# Side-chain swaps in a minibinder against Hyperthermus butylicus QueE

The target was 7-carboxy-7-deazaguanine synthase (QueE) from Hyperthermus butylicus.

Target sequence: MSRSARRKTSALNTVLRVVEVFASIQGEGPFTGTYSVFVRLAGCNLRCPFCDTRYAWSLEAGKPLGVEELVEEIARYEPSLVVITGGEPLLQRHPLNSLVEGLESLGLRVQLETNGILPAPARDEQLWRVYHVVSPKDVPVRVPGAKLHPSWVDYARATGRAWFKFLVANEQHVREVAEYVAKLGIPRSRVYIMPLTPEKLDMKELLELHSRIASLAVKWRLNFSPRLHLLVQLP

Starting binder sequence: SDEFKKRFEEVVEKMEELILRYEETGDEKYLEEALRLAEEAVRLARESGDPELISEALNLLAIVLFLEGDFEEADRVLEEAMKIWEEH

Predicted complex (target, then binder):
Amino acid sequence: MSRSARRKTSALNTVLRVVEVFASIQGEGPFTGTYSVFVRLAGCNLRCPFCDTRYAWSLEAGKPLGVEELVEEIARYEPSLVVITGGEPLLQRHPLNSLVEGLESLGLRVQLETNGILPAPARDEQLWRVYHVVSPKDVPVRVPGAKLHPSWVDYARATGRAWFKFLVANEQHVREVAEYVAKLGIPRSRVYIMPLTPEKLDMKELLELHSRIASLAVKWRLNFSPRLHLLVQLP
Amino acid sequence: SDEFKKRFEEVVEKMEELILRYEETGDEKYLEEALRLAEEAVRLARESGDPELISEALNLLAIVLFLEGDFEEADRVLEEAMKIWEEH
């Protein structure tokens, strides 16, 4: 029996702590607008003041779900994209690799969202083959201890399957992002800036913030990420 | 102050290296040593009195606690780090 088959057998006995599974539109990053199923995993290694998913911070917020059952649930939605998010999904790395294996066996396209503190996938991991949107929290928002693991830049360069998304509120933040990505050697084509949305904005304020950040993206020749799901009032 | 920051940085760099080795090998001895260094980093940060260093050290400690599976303690440490960050 091959090494790959043995890993699949071992993974069938694993469980993920899952906060929610739901269908919606990917509202952020390179896959914006795609009909997606979101799998929100419990647990996060950060407590960002601006987090809009605080309910996923504790692993205890998640219900234990077997990987096989989760794959079957996801497949029933017939998604164009499966978005694995959280919390920080890489805290559940081992069963997450099993989930990815199951989803890929059904031909489902997978994207991971991560804060990038834990290392990028190794070549022998199932996560190596999926898409990643990495959202560093050390610049410009300066969450302490949120240093981007350097392997993510190497992974992006080696595979072409990672993008970097930064929360910004103003032009000074955009300048900081530009300097940061230049220092790390991340090409502008892989960089998104996205509005840092305060906890409560009305629709007019939300649109004005999107307009300002989009204009800055053009000025600085960076990609713009909306928060489209907020604009169209979807989960 | 500056001497604490230099020692803090040295401890953190070593701790991060051990975490990488744990991730590569699965050898729990690396994780055990990383925990000791993370706790030392917290001590050094608290002695410095610098809220940003304290918050950083606590977030780093939480990473090691998550890797060890001590989720309740990791949550407590992260909550403390957030409170310090918000006050500063």

All structures and binding outcomes described here were computed, and none was measured experimentally.

## Helix 4 and the ends of helix 3

In round 1, the binder carrying p.Glu23His + p.Leu78Glu + p.Trp85Gln was computed to bind less favorably than the starting design. Originally, Glu23 in binder helix 1 had rested against target Pro119. In helix 4, Leu78 had covered target Asn45 and Arg47, and Trp85 had lain against target Pro49, Arg142 and Pro144. The variant could not be placed reliably. Replacing two hydrophobic side chains with polar ones probably removed useful packing, although no swap was isolated.

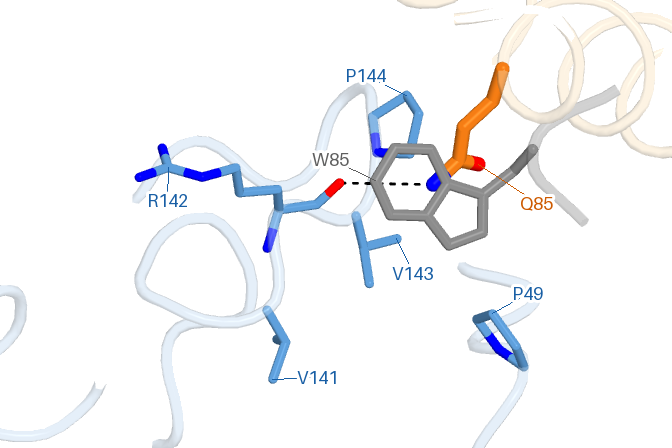
Binder swap p.Trp85Gln, with the old side chain in gray, the new one in orange, and target Pro49, Val141, Arg142, Val143 and Pro144 in blue. Here and below, any dashes link polar atoms that lie close in one sampled model; the text counts only contacts that most of the models share.

With p.Glu13Arg + p.Glu68Leu + p.Asp70Arg in place in round 2, predicted binding was about the same, and the starting design remained the current lead. Binder positions 13 (helix 1), 68 (helix 3) and 70 (the following loop) made no persistent target contact before or after. The pose shifted, adding a salt bridge from binder Glu52 to target Arg142 and packing of binder Ile63 against target Asn45, without net benefit.

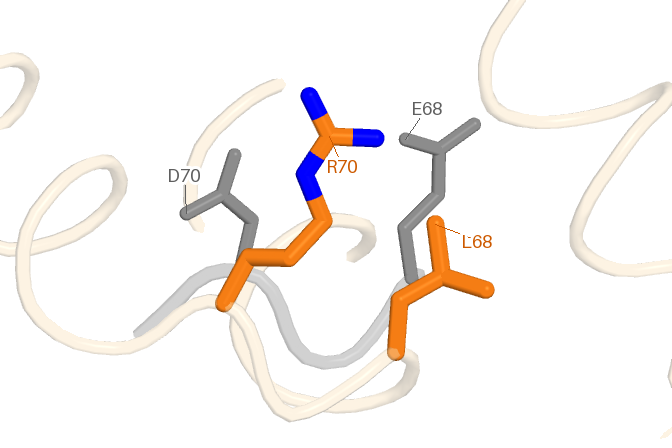
Binder swaps p.Glu68Leu + p.Asp70Arg, with no target residue near enough to draw.

Relative to the current lead, p.Ser55Leu + p.Trp85Glu gave a poorer predicted binder in round 3. Binder Ser55, in helix 3, and Trp85 had both touched target Pro144, and the variant had no dependable pose. Glutamate probably could not replace a broad ring lying against prolines, though the larger leucine might also have crowded the site.

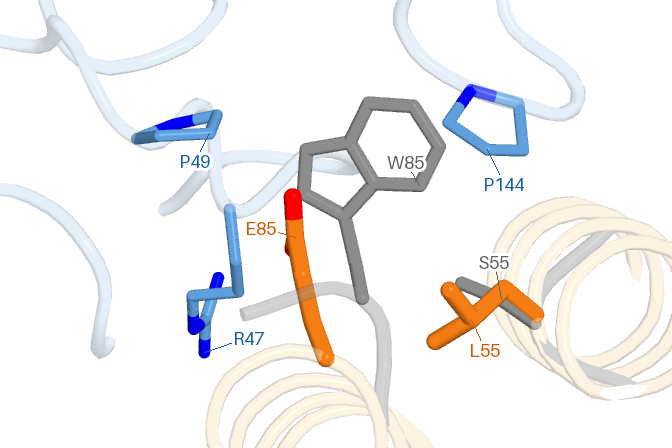
Binder swaps p.Ser55Leu + p.Trp85Glu near target Arg47, Pro49 and Pro144, with the old binder superimposed on the new pose.

## Helix 1 and the margin of helix 3

In round 4, modelled binding with p.Glu13Arg + p.Leu20Arg + p.Glu68Gln improved, and this variant became the current lead. Binder Leu20, in helix 1, had leaned on target His149, whereas Arg20 had no lasting partner. Positions 13 and 68 stayed out of contact. The pose shifted, but the contacts did not explain the gain.

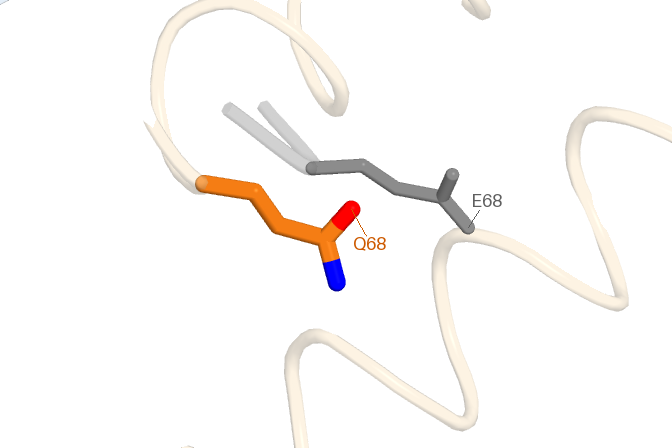
Binder swap p.Glu68Gln, with no target residue within drawing range.

According to the structural model, p.Arg20Tyr + p.Gln68Leu + p.Asp70Arg greatly decreased binding in round 5. None of the replaced binder residues had steadily touched the target, yet the variant could not be positioned with confidence. Because Leu68 and Arg70 had been tolerated in round 2, the bulky Tyr20 was the likeliest cause, although the backgrounds differed.

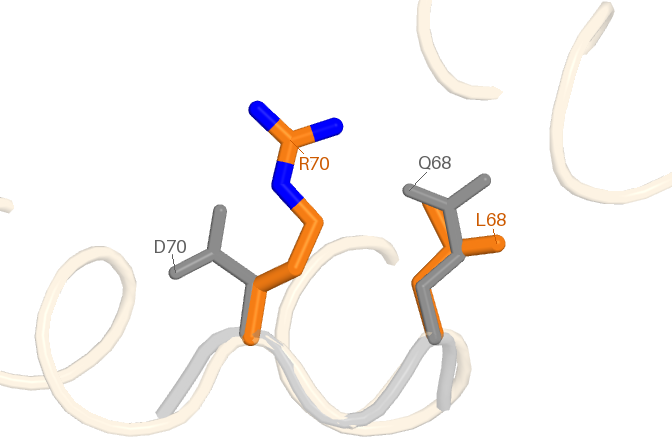
Binder swaps p.Gln68Leu + p.Asp70Arg, with no target residue close enough to show.

The p.Leu65Tyr + p.Gln68Ala mutant of round 6 was expected to bind more avidly than the current lead, and replaced it. Neither helix 3 position engaged the target consistently before or after, so the contacts offered no explanation. An effect within the binder was possible, since alanine favors helices.

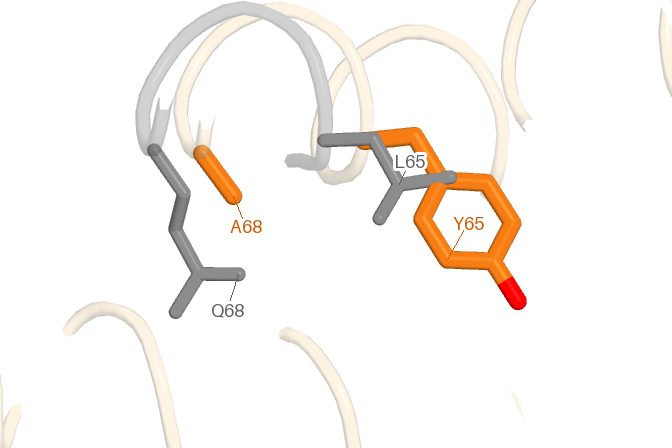
Binder swaps p.Leu65Tyr + p.Gln68Ala, with the target too distant to draw.

## Helix 3 and its flanking positions

In round 7, the binder carrying p.Glu23Gln + p.Glu24Asp + p.Ser55Thr + p.Phe66Ser was computed to bind less favorably than the current lead. Binder Phe66, in helix 3, had nestled against target Leu59 and Leu91, which serine only grazed. Binder residue 23 moved from target Arg93 to His94, residue 24 escaped the like charge of target Asp124, and Thr55 kept target Pro144 while adding a hydrogen bond to the Gly145 backbone. The pose also shifted, separating binder Ile63 from target Leu91 among other changes. Lost hydrophobic packing plausibly outweighed the new polar contacts, but the four swaps were not separated.

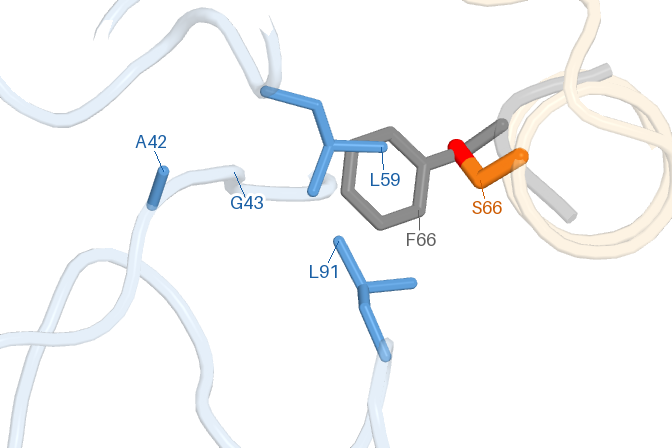
Binder swap p.Phe66Ser beside target Ala42, Gly43, Leu59 and Leu91.

With p.Ala62Gly + p.Ala68Leu + p.Asp70Arg in place in round 8, predicted binding was far worse. These binder positions had lacked stable target contacts, and no reliable pose emerged afterward. Glycine may have destabilized helix 3, which presented Ile63 and Phe66 to the target.

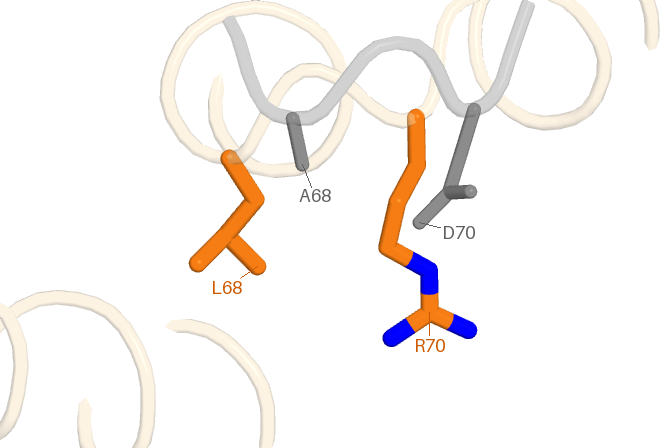
Binder swaps p.Ala68Leu + p.Asp70Arg, with no target residue near enough to appear.

Relative to the current lead, p.Tyr65Leu + p.Ala68Lys + p.Asp70Arg gave a poorer predicted binder in round 9. Neither the old nor the new side chains held on to the target. Both round 6 swaps were lost and the end of binder helix 3 became more positive, but no contact accounted for the decline.

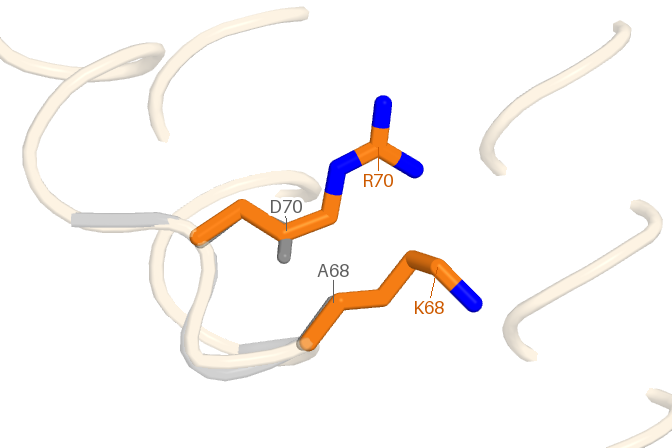
Binder swaps p.Ala68Lys + p.Asp70Arg, with the target outside drawing range.

## Helix 1 and the target loops around Pro119 and His149

In round 10, modelled binding with p.Arg13Glu + p.Glu16Tyr + p.Tyr65Leu + p.Ala68Leu + p.Asp70Arg improved slightly, and all five swaps were carried forward. Of these binder positions, only 16, in helix 1, contacted the target. Glu16 had hydrogen-bonded to target His149, whereas Tyr16 lay against target Pro119 and His149 and hydrogen-bonded to the Ile117 backbone. A ring tipped with a hydroxyl plausibly suited this mix of cyclic side chains and accessible backbone. However, the pose also shifted and binder Trp85 regained target Pro49, so the credit remained uncertain.

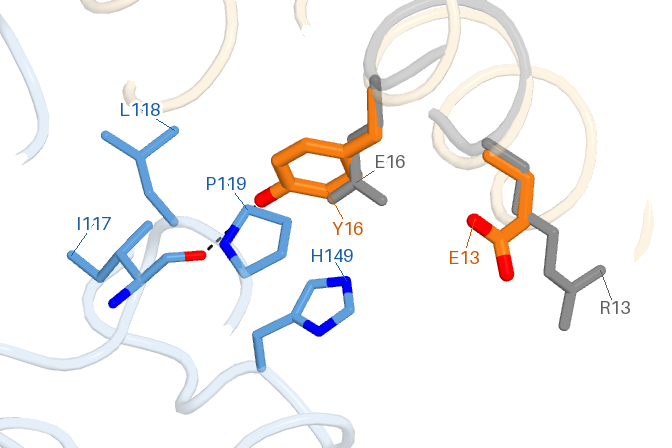
Binder swaps p.Arg13Glu + p.Glu16Tyr, shown with target Ile117, Leu118, Pro119 and His149.

According to the structural model, p.Glu13Arg + p.Tyr16Glu + p.Glu52Trp sharply decreased binding in round 11. Binder Glu16 offered only a hydrogen bond to target His149, while Trp52, in helix 3, newly reached target Arg142 and Pro144. Binder Arg20 came close to the like-charged target Arg93, and binder Glu23 and Met82 lost their packing against target Arg93 and Pro144, respectively. The added ring and new backbone hydrogen bonds near the target's N-terminus apparently failed to compensate.

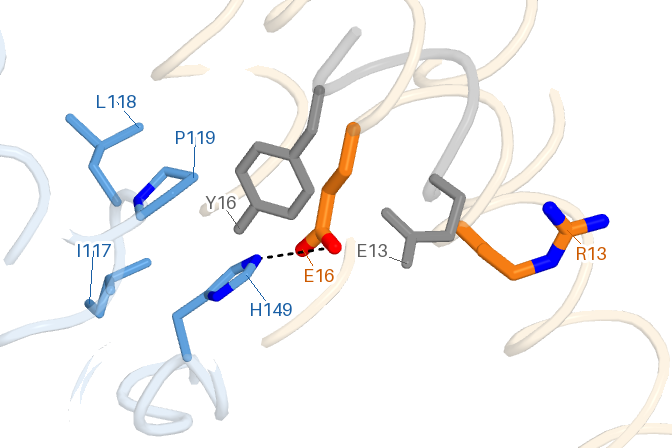
Binder swaps p.Glu13Arg + p.Tyr16Glu, shown with target Ile117, Leu118, Pro119 and His149.

The p.Glu13Arg + p.Tyr16Glu + p.Arg70Asp mutant of round 12 was expected to bind less avidly than the current lead. Binder Glu16 scarcely reached target His149, and positions 13 and 70 remained unengaged. Binder Asp75 gained a hydrogen bond to target Ser58, but binder Asn59 and Ile63 lost their packing against target Gly145 and Asn45, respectively. The result was consistent with a contribution from the tyrosine, without isolating it.

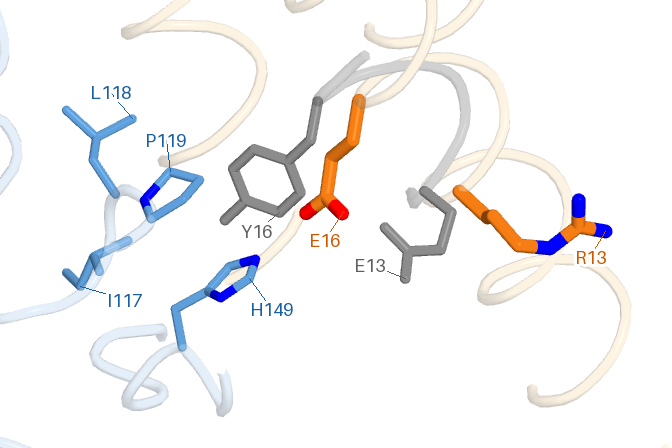
Target Ile117, Leu118, Pro119 and His149, drawn with binder swaps p.Glu13Arg + p.Tyr16Glu.

## The contact face of helices 3 and 4

In round 13, the binder carrying p.Glu13Arg + p.Tyr16Glu + p.Trp85Tyr was computed to bind comparably to the current lead, which was retained. Binder Tyr85 preserved the tryptophan's hydrogen bond to the target Arg142 backbone and its contact with Pro144, but gave up packing against Pro49, Arg142 and Val143. Binder Glu16 again bonded only to target His149. New contacts from binder Tyr22 and Glu28 to target Leu12 and Lys8 may have offset these losses. A smaller aromatic thus seemed acceptable at position 85, and Tyr16 was not indispensable.

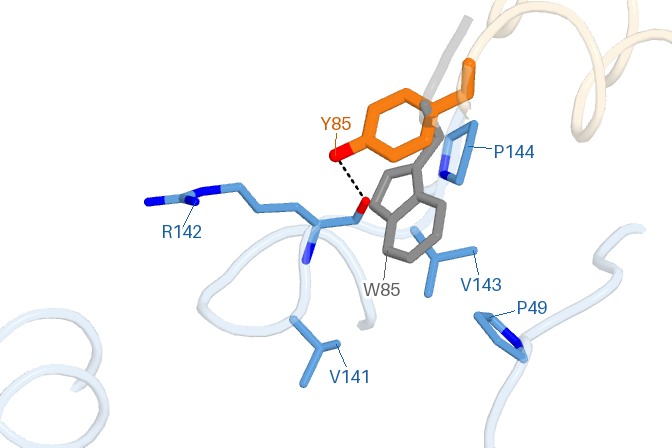
Binder swap p.Trp85Tyr beside target Pro49, Val141, Arg142, Val143 and Pro144.

With p.Glu13Arg + p.Tyr16Glu + p.Ile63Met in place in round 14, predicted binding was much worse. Binder Ile63 had fitted among target Asn45, Leu91 and Leu118. In a different pose, Met63 kept both leucines but exchanged target Asn45 for Arg93, and binder Glu16 merely brushed target His94. Since the other two swaps had been tolerated in round 13, the longer, flexible methionine probably fitted less well than branched isoleucine.

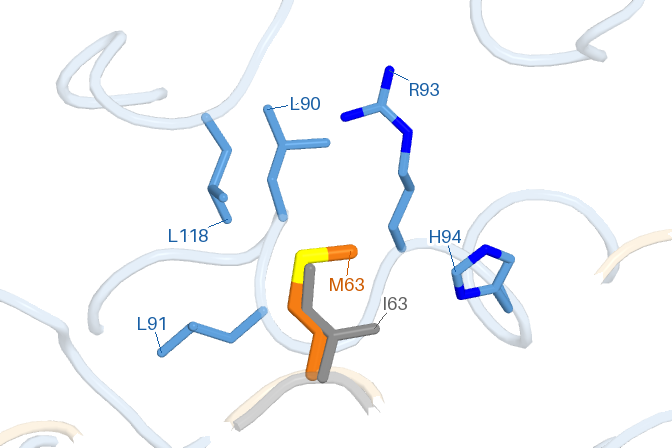
Binder swap p.Ile63Met near target Leu90, Leu91, Arg93, His94 and Leu118, with the old binder superimposed on the new pose.

Relative to the current lead, p.Glu56Tyr + p.Phe71Trp gave a far better predicted binder in round 15, and both swaps were kept. In helix 3, binder Glu56 had touched only target Lys147, whereas Tyr56 also covered Gly145. In helix 4, binder Phe71 had touched only target Leu59, whereas Trp71 extended to Arg17 and Glu60. The larger side chains plausibly buried more surface, since rings can lie against glycine backbone and the aliphatic stems of charged residues. Binder Asn59 gained a hydrogen bond to target Asn45, which binder Phe66 now touched too, although binder Glu72 approached the like-charged target Glu60. Neither swap was tested alone.

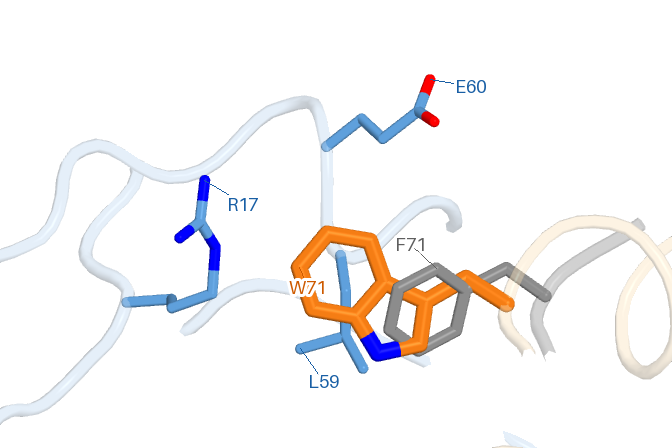
Binder swap p.Phe71Trp beside target Arg17, Leu59 and Glu60.

## The interface as a whole

The round 15 design was the best overall, with a confidently modelled interface and far better predicted binding than the start. It carried p.Glu16Tyr + p.Leu20Arg + p.Glu56Tyr + p.Glu68Leu + p.Asp70Arg + p.Phe71Trp.

Final binder sequence: SDEFKKRFEEVVEKMYELIRRYEETGDEKYLEEALRLAEEAVRLARESGDPELISYALNLLAIVLFLLGRWEEADRVLEEAMKIWEEH

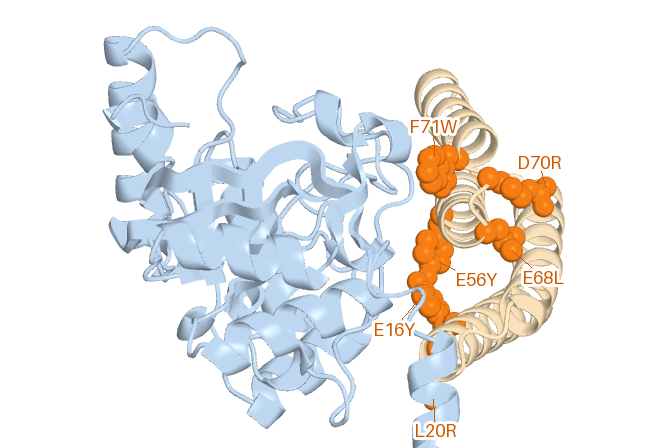
The final complex, with the target in pale blue, the binder in pale orange, and side chains that differ from the start as orange spheres.

The predictions favored a hydrophobic center on binder helix 3, with branched Ile63 against target Leu91 and Leu118 and aromatic Phe66 against target Leu59 and Leu91. Around it they favored aromatic binder residues: Tyr56 over target Gly145 and Lys147 together with Trp71 over target Arg17, Leu59 and Glu60, tryptophan or tyrosine at 85 against target Pro144, and, less certainly, Tyr16 against target Pro119 and His149. Binder Asn59 hydrogen-bonded to target Asn45, binder Glu23 and Asp75 formed salt bridges with target Arg93 and Arg47, respectively, and binder Leu78 and Met82 lay along target Arg47, though none of these was tested individually.

The predictions disfavored combinations that placed glutamine or glutamate at binder position 85, glutamate at 78, serine at 66, methionine at 63, glycine at 62, tryptophan at 52 or tyrosine at 20. Added bulk was therefore not enough: they favored broader aromatic side chains at selected existing contacts, with the hydrophobic center left intact.